# Reshaping an antibody interface with ribonuclease H

The target is bacterial ribonuclease H: MMNIDIYTDGSCIGNPGPGGWAAIINVDGVEYEISGNEPDTTNNRMEMMAMIEALNWLKDRLDRLDNFNNAKITIYSDSNLIVKTLTDGWKRKANLDLWEKIDKVRGFANIRWVWVKAHANNKTNNRVDELAQKEARRLI

The starting binder is an antibody Fv: VH: QVQLVQSGAEVKKPGASVKVSCKASGYTFTKHFLHWVRQAPGQGLEWMGRIYTGGDDTKYAPRLQDRVTMTRDTSTSTVYMELSSLRSEDTAVYYCARTARGGLKYWGQGTTVTVSS VL: DVVMTQSPLSLPVTLGQPASISCKSSQSLLKSVGFTLLNWFQQRPGQSPRRLIYWNSNRDSGVPDRFSGSGSGTDFTLKISRVEAEDVGVYYCMQNLVEHYTFGQGTRLEIK

Backbone model:
């Protein structure tokens, strides 16, 4: 069984303001980092972008992943709002363009969405938070 | 250089609607939010809402959310703010503005909307 | 909503003397070290607002160095070291830490 663990985070200096997103994608113990930035965005948009980009990154590599059909895919996020919207069906009041993208991209696999506490003892979550903040600061 | 140029003054009756435009230049229009701020005569500044011009992300001040609509036209680099069911209390100067390092750096010249019977 | 409270609301000042305007927020405006999301604006009579200070203490280009911002957490101050005639107007603080921005009530600076 292949295990794919994805840690996502978004950060913004002002809300709205300059922002960054990052993801750390672990495929059976091999880590990959992706990140990006936007000059004028929100915390929630950056957290959603991290998820979209991580899933697109994975989707683009399906032909290189042996046993993908048996893969256990888990996305860890410290955004209670976003995780609960995906797991519990909370009403979508904003960012409808990105919710449409998330719904479209997540359809290629069964994904478990797990909330993690921000700035706690999870080293990978802390690392992705640092990457997102670094990306936001590259714009200033 | 960033410029925000707004449409001209408007005089309206109570119960009507007004649509104010804000034409942007000097930056990538679809990569930024535009904000609307109004100021009644002799009063302070009131944030009305903001629109992301690169997608469908709009947020309004709770006091106005039932009456305000913001739209964009990327082909003309223009944002519109429409306020419906006008009252005399809506008499104000309406500004569009954009952030840059910190809050609202660039401001339009303002559009005076007068609501009188 | 984050409530921004300015004092005084009216500030008569003698030319050449210092002026100080207080702004208090209902919650901390600190995002991270070096980034406190507090802005100061000047509005001269008949004009659009002009940003003076961003991130609490950073002066915009073209703003005279007699203007300075300071404070931390929830308590902020705009200082003018020597008031000039062109400084007449209304000064506003504003936070942009949360998604809907909020302004202080304004402080009217007048020459007495």
């Amino acid at each position: 069984m292949m295990n794919i663990d994805i840690y996502t985070d978004g950060s913004c200096i002002g809300n709205p303001g300059p922002g960054g997103w990052a993801a750390i994608i672990n495929v059976d113990g091999v880590e990959y980092e992706i990140s990006g930035n936007e000059p004028d965005t929100t915390n929630n948009r950056m957290e959603m972008m991290a998820m979209i980009e991580a899933l697109n990154w994975l989707k683009d590599r399906l032909d290189r992943l042996d046993n993908f059909n048996n893969a256990k895919i888990t996305i860890y996020s410290d955004s209670n709002l976003i995780v609960k919207t995906l797991t519990d069906g909370w009403k979508r009041k904003a960012n409808l363009d990105l919710w449409e993208k998330i719904d479209k991209v997540r359809g290629f696999a069964n994904i478990r969405w797990v909330w993690v506490k921000a700035h706690a003892n999870n080293k990978t979550n802390n690392r992705v938070d640092e990457l997102a903040q670094k990306e936001a600061r590259r714009l200033i | 250089q960033v410029q925000l140029v707004q449409s001209g003054a408007e005089v309206k009756k109570p119960g009507a609607s007004v649509k104010v435009s804000c034409k942007a230049s000097g930056y990538t229009f679809t990569k930024h939010f535009l904000h609307w701020v109004r100021q009644a005569p002799g009063q302070g500044l009131e944030w009305m809402g903001r629109i992301y011009t690169g997608g469908d992300d709009t947020k309004y001040a709770p006091r106005l959310q039932d009456r305000v609509t913001m739209t964009r036209d990327t082909s003309t680099s223009t944002v519109y703010m429409e306020l419906s069911s006008l009252r005399s209390e809506d008499t104000a100067v309406y500004y569009c503005a954009r952030t840059a390092r910190g809050g609202l750096k660039y401001w339009g010249q303002g559009t005076t909307v007068t609501v009188s019977s | 909503d984050v409530v921004m409270t300015q004092s005084p609301l009216s500030l008569p000042v003698t030319l050449g003397q210092p002026a100080s305007i207080s702004c208090k927020s209902s919650q901390s405006l600190l995002k991270s070290v070096g980034f406190t999301l507090l802005n100061w604006f000047q509005q001269r009579p008949g004009q659009s607002p002009r940003r003076l200070i961003y991130w609490n203490s950073n002066r915009d280009s073209g703003v005279p160095d007699r203007f300075s911002g300071s404070g931390s957490g929830t308590d902020f101050t705009l200082k003018i070291s020597r008031v000039e005639a062109e400084d007449v107007g209304v000064y506003y603080c504003m936070q942009n830490l949360v998604e809907h921005y909020t302004f202080g009530q304004g402080t009217r600076l007048e020459i007495k």

All structures and binding outcomes here come from computational prediction, and none is measured. HC and LC mark the binder's heavy and light chains, and residues without a prefix belong to the target. Numbering runs sequentially along each chain.

The site centers on two target loops, I13 to P16 and D40 to T42. The light chain covers much of the first, along with R137 and I140 near the target's C terminus. The heavy chain meets P16, gathers around D40 and reaches R45 on a helix. Each variant is built on and compared with the working design, meaning the best one so far.

## The rim and the surface around D40 and R45

LC V33K replaces a CDR-L1 valine that only grazes R137. For this swap, the model expects binding to fall, and the valine stays. The variant cannot be placed reliably on the target, so its contacts are unknown. Repulsion between the lysine and R137 is one possible cause.

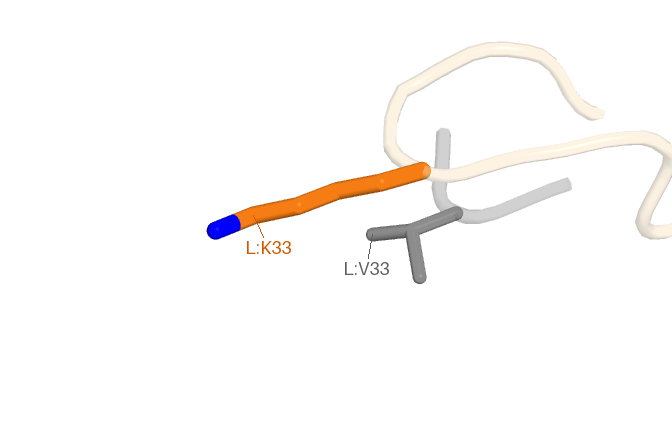
LC V33K is shown with the old side chain gray and the new one orange; target residues, blue in these close-ups, are too distant to appear here. In every panel, a dashed line is a polar contact in that particular model; a bond that most other predictions lack is treated as absent in the text.

HC A100D puts an acid in CDR-H3, where the alanine has no consistent target contact. In this variant, the predicted interaction is weakened, and the swap is dropped. No dependable bound structure emerges. The alanine's neighbor, HC T99, hydrogen bonds to D40, so an added negative charge may be unwelcome here.

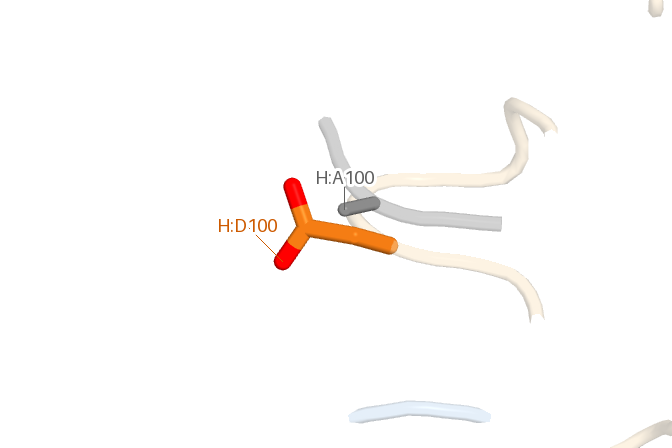
HC A100D is shown with no target residue near enough to draw.

HC D57Q changes a CDR-H2 aspartate that lies against R45 and forms a salt bridge with it. With glutamine in place, the antibody is predicted to bind far worse, so the aspartate remains. The model settles on no clear binding arrangement. Glutamine is longer and neutral, and losing the charge pairing is a likely cost.

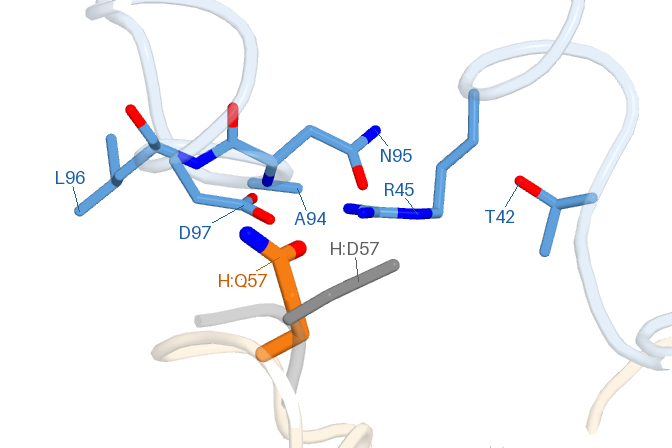
HC D57Q is shown with target residues T42, R45 and A94 to D97.

HC H32N and HC Y52D come together. The CDR-H1 histidine touches and hydrogen bonds to D40, while the CDR-H2 tyrosine rests on R45. Predicted affinity is far lower than that of the working design, and neither swap is kept. The complex is too uncertain to read contacts from. Removing both rings probably costs packing, but the blame cannot be divided.

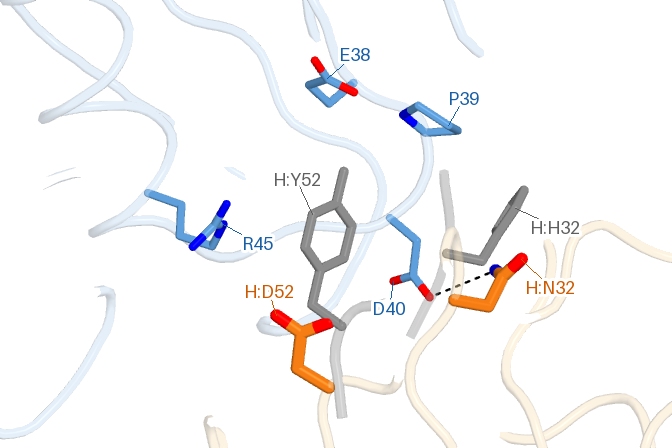
HC H32N and HC Y52D are shown with target residues E38, P39, D40 and R45.

## The I13 patch and the surface between P16 and D40

LC W55I replaces a CDR-L2 tryptophan that sits against I13 and I140. For this swap, the model expects binding to rise, and it enters the working design. The isoleucine touches the same residues. Elsewhere, LC E99 gains contact with P16 and LC L37 loses G14. A compact aliphatic side chain may fit the target's isoleucines more comfortably than a broad ring, though the contacts alone do not explain the gain.

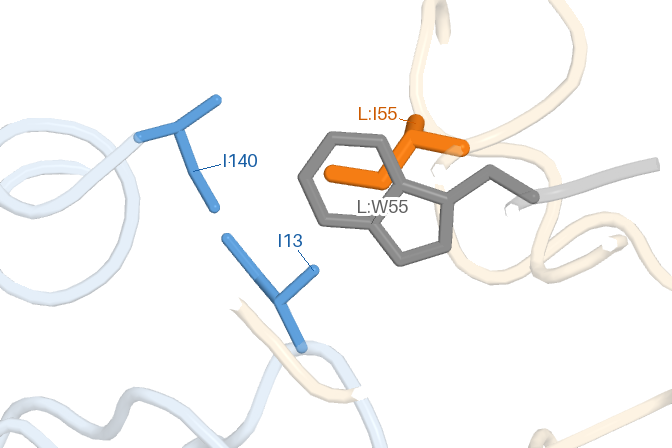
LC W55I is shown with target residues I13 and I140.

HC F33N changes a CDR-H1 phenylalanine that covers P16, D40, T41 and T42, with its backbone hydrogen bonded to D40. In this variant, the modelled interaction is strengthened, and the swap is carried forward.

The asparagine gives up T41 and T42, keeps the other contacts and adds hydrogen bonds to the side chain and backbone of D40. Around it, HC K31 forms a salt bridge with E38, HC H32 reaches P39, and HC D56 bonds backbone to backbone with N95. HC H32 loses its hydrogen bond to D40, and LC E99 leaves P16. A side chain with a polar group may suit this polar loop better than a plain hydrocarbon ring.

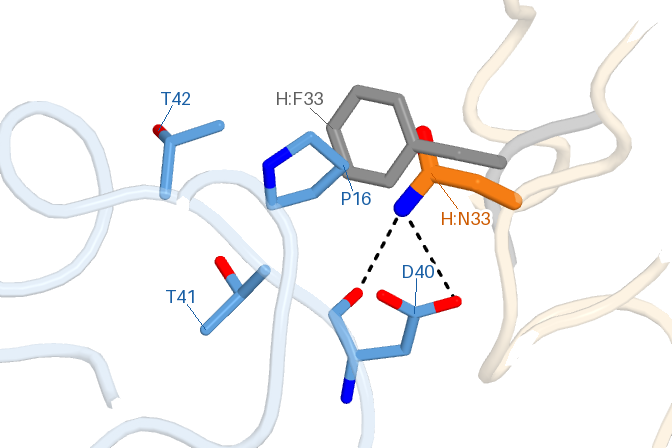
HC F33N is shown with target residues P16, D40, T41 and T42.

HC N33Y replaces that asparagine on P16 and D40, while LC S32Y replaces a CDR-L1 serine that hydrogen bonds to R137. With both tyrosines in place, the antibody is predicted to bind better, and both join the working design.

HC Y33 covers T41 and T42 as well as P16 and D40. It keeps the backbone bond to D40 but lacks the asparagine's side-chain bonds. LC Y32 hydrogen bonds to S11 and lies against I13 and Q133, and HC D56 adds packing with N95. Broader coverage plausibly helps, although this variant cannot assign the gain to either swap.

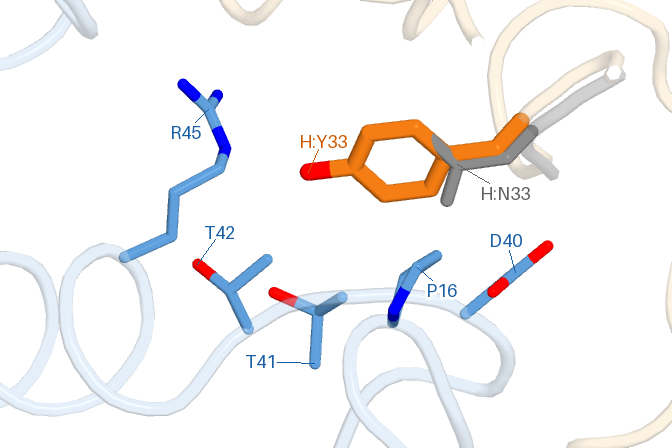
HC N33Y is shown with target residues P16, D40, T41, T42 and R45.

## Around N15, P16 and A94

LC L97H alters a CDR-L3 leucine that just brushes N15. Computed affinity is far lower than that of the working design, so the leucine is retained. The histidine also only brushes N15, and LC L37 regains G14. These contacts do not explain so large a loss; the leucine may help shape its own loop.

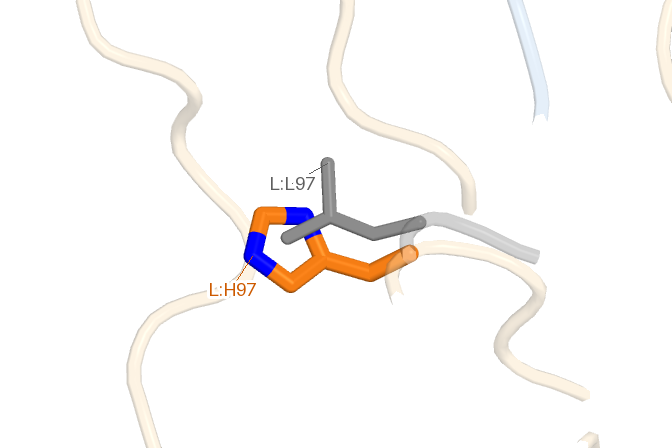
LC L97H is shown with no target residue within drawing range.

HC K59F replaces a CDR-H2 lysine in marginal contact with A94. For this swap, the model expects binding to hold roughly level, and the working design is unchanged. The phenylalanine finds no lasting partner. LC Y32 gains a hydrogen bond to the C12 backbone, while packing is lost between HC Y33 and T42 and between HC D56 and N95. Neither side chain seems to contribute much at this edge.

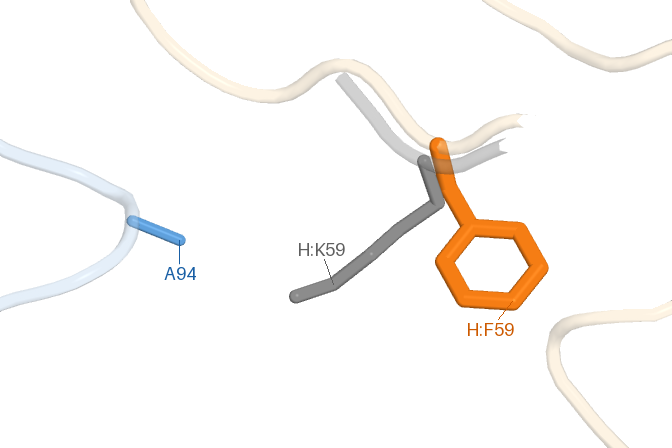
HC K59F is shown with target residue A94.

HC Y33F removes the hydroxyl from the ring covering P16 and D40 to T42. In this variant, the predicted interaction is weakened, so the tyrosine stays. The phenylalanine makes the same direct contacts, and LC E99 picks up N15. However, HC K31 loses its salt bridge with E38, HC H32 loses P39, and HC D56 loses its backbone bond to N95. These are interactions that appear when asparagine replaces phenylalanine, which suggests that a polar group here helps seat the neighboring residues.

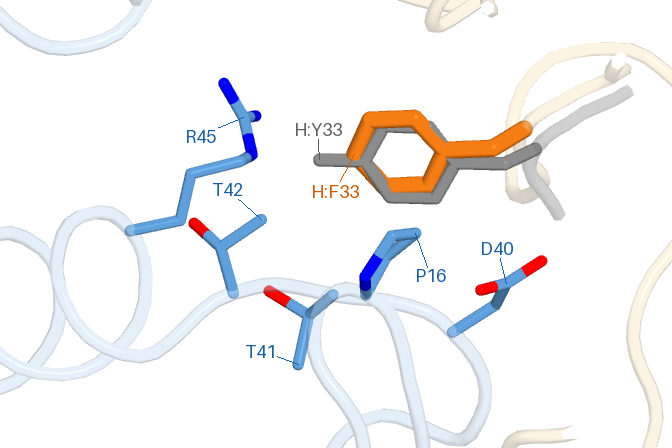
HC Y33F is shown with target residues P16, D40, T41, T42 and R45.

LC L37K and LC Y101P are tried as a pair. The CDR-L1 leucine touches I13, and the CDR-L3 tyrosine lies over N15 and P16, hydrogen bonding to the P16 backbone. Expected affinity is far below that of the working design, and both swaps are discarded. No trustworthy complex is obtained. Lysine brings charge to a hydrophobic contact, while proline removes the aromatic ring and constrains the backbone, so either or both could be responsible.

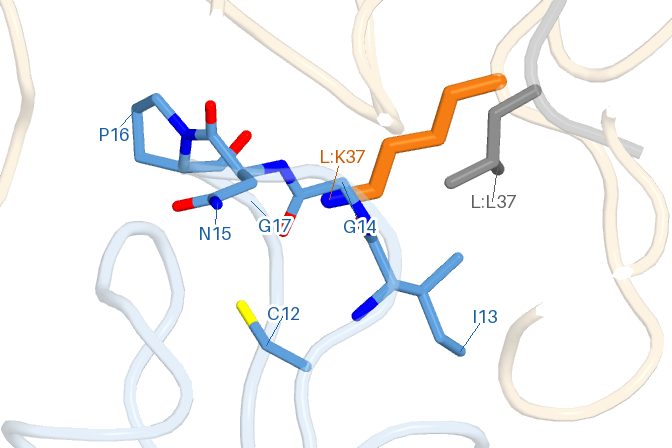
LC L37K, with the variant overlaid on the earlier design's pose, is shown with target residues C12 to G17.

## Contacts at Q133, I140 and P39

LC Y32R replaces the tyrosine that bonds to S11 and rests on I13 and Q133. With arginine in place, the antibody is predicted to bind worse, and the tyrosine is kept. The arginine turns to other partners, touching and hydrogen bonding to H119 and forming a salt bridge with D129. LC V33 gains Q133, and LC L37 gains G14. The new interactions apparently do not repay the loss of the tyrosine's own, so a fresh salt bridge is no guarantee of progress.

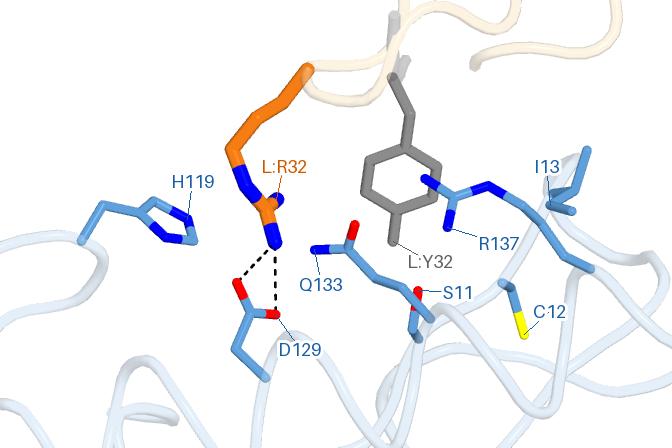
LC Y32R is shown with target residues including S11, I13, H119, D129 and Q133.

HC R101K changes a CDR-H3 arginine that leans on I140. Predicted affinity is similar to that of the working design, which keeps its arginine. The lysine leans on I140 too. Both side chains have a long aliphatic stem, which may be all this contact needs.

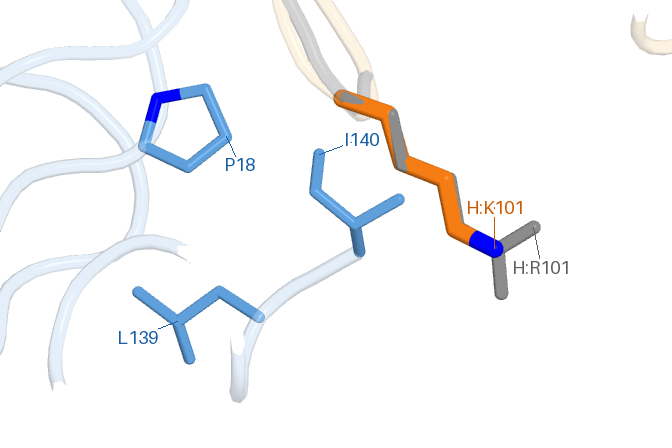
HC R101K is shown with target residues P18, L139 and I140.

HC H32Y replaces the histidine that now lies against P39 and D40. For this swap, the model expects binding to rise, and the working design takes it up. The tyrosine has the same partners, so no new contact accounts for the gain. Aromatic rings often stack well on proline, and the larger ring may cover P39 more fully.

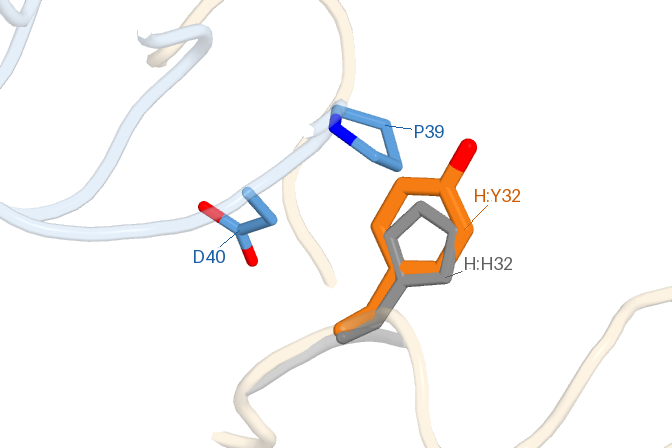
HC H32Y is shown with target residues P39 and D40.

## CDR-L1 beside C12

LC K31N changes a lysine that lightly touches C12 and N43. In this variant, the modelled interaction is weakened, and the lysine remains. The asparagine hydrogen bonds to the C12 backbone, LC Y32 reaches H119, and LC V33 meets I13 and Q133. Meanwhile, LC Y32 loses I13 and LC Y101 loses N15. The new bond may cost more in disturbed aromatic packing than it returns.

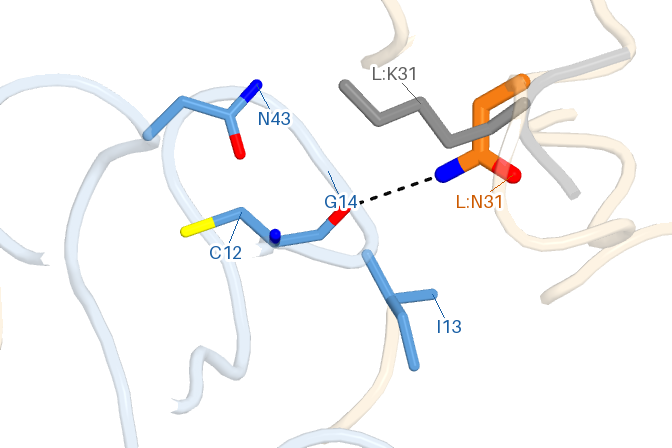
LC K31N is shown with target residues C12, I13, G14 and N43.

LC K31D and LC Y32P alter that same lysine and the adjacent tyrosine on S11, I13 and Q133. With both in place, the antibody is expected to bind worse, and neither is adopted. The aspartate only skims C12, I13 and G14, and the proline scarcely reaches Q133. LC V33 gains I13, Q133 and R137, while LC Y101 loses N15. Losing the tyrosine is a plausible cause, but the charge reversal may also contribute.

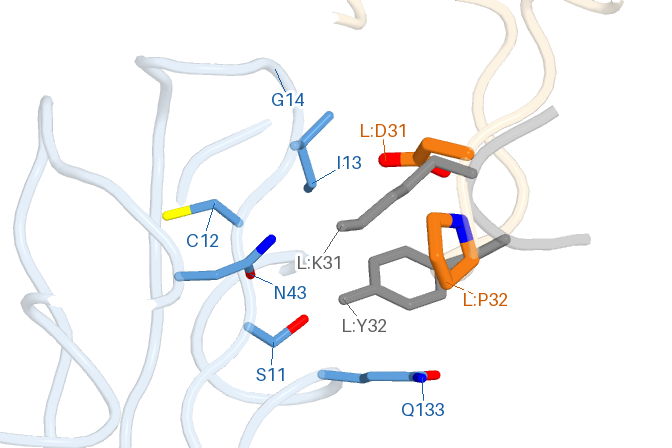
LC K31D and LC Y32P are shown with target residues S11 to G14, N43 and Q133.

## The whole interface

The best design overall carries HC H32Y, HC F33Y, LC S32Y and LC W55I. It is predicted to bind far better than the starting antibody, and its interface is modelled with confidence.

Its sequence is: VH: QVQLVQSGAEVKKPGASVKVSCKASGYTFTKYYLHWVRQAPGQGLEWMGRIYTGGDDTKYAPRLQDRVTMTRDTSTSTVYMELSSLRSEDTAVYYCARTARGGLKYWGQGTTVTVSS VL: DVVMTQSPLSLPVTLGQPASISCKSSQSLLKYVGFTLLNWFQQRPGQSPRRLIYINSNRDSGVPDRFSGSGSGTDFTLKISRVEAEDVGVYYCMQNLVEHYTFGQGTRLEIK

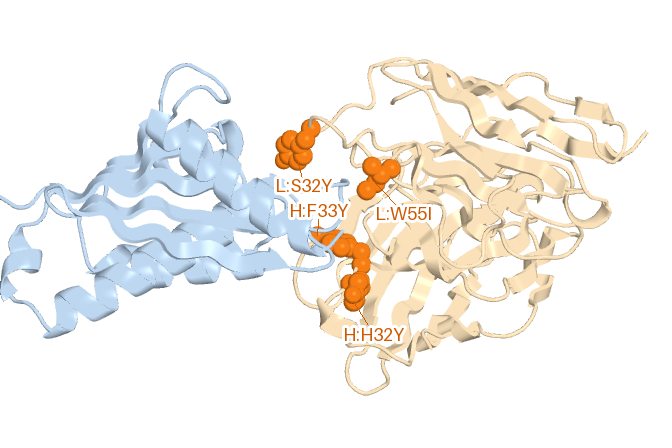
The final complex is shown with the target pale blue, the binder pale orange and the side chains that differ from the start as orange spheres.

Along P16 and P39 to T41, the predictions favor tyrosines at HC 32 and HC 33. At HC 33, both asparagine and tyrosine outperform phenylalanine, which points to a preference for a polar group. HC K31 pairs with E38, HC T99 bonds to D40, and HC Y52 rests on R45. HC D56 engages N95 to D97, despite sitting close to the like charge of D97. Aspartate is favored over glutamine at HC 57, although in the final complex it touches N95 and no longer bridges to R45.

Around I13 and I140, the predictions favor aromatic and aliphatic side chains: tyrosine at LC 32 and isoleucine at LC 55, alongside the original LC F35 and LC L37. LC N96 and LC Y101 hold the backbone of N15 and P16, and either arginine or lysine serves at HC 101.

The predictions argue against lysine at LC 33, aspartate at HC 100, histidine at LC 97 and asparagine at LC 31, even though the original residues there make little or no target contact. They also disfavor the paired swaps that put proline in place of a light-chain tyrosine, and trades that give up aromatic packing on I13 for a new hydrogen bond or salt bridge.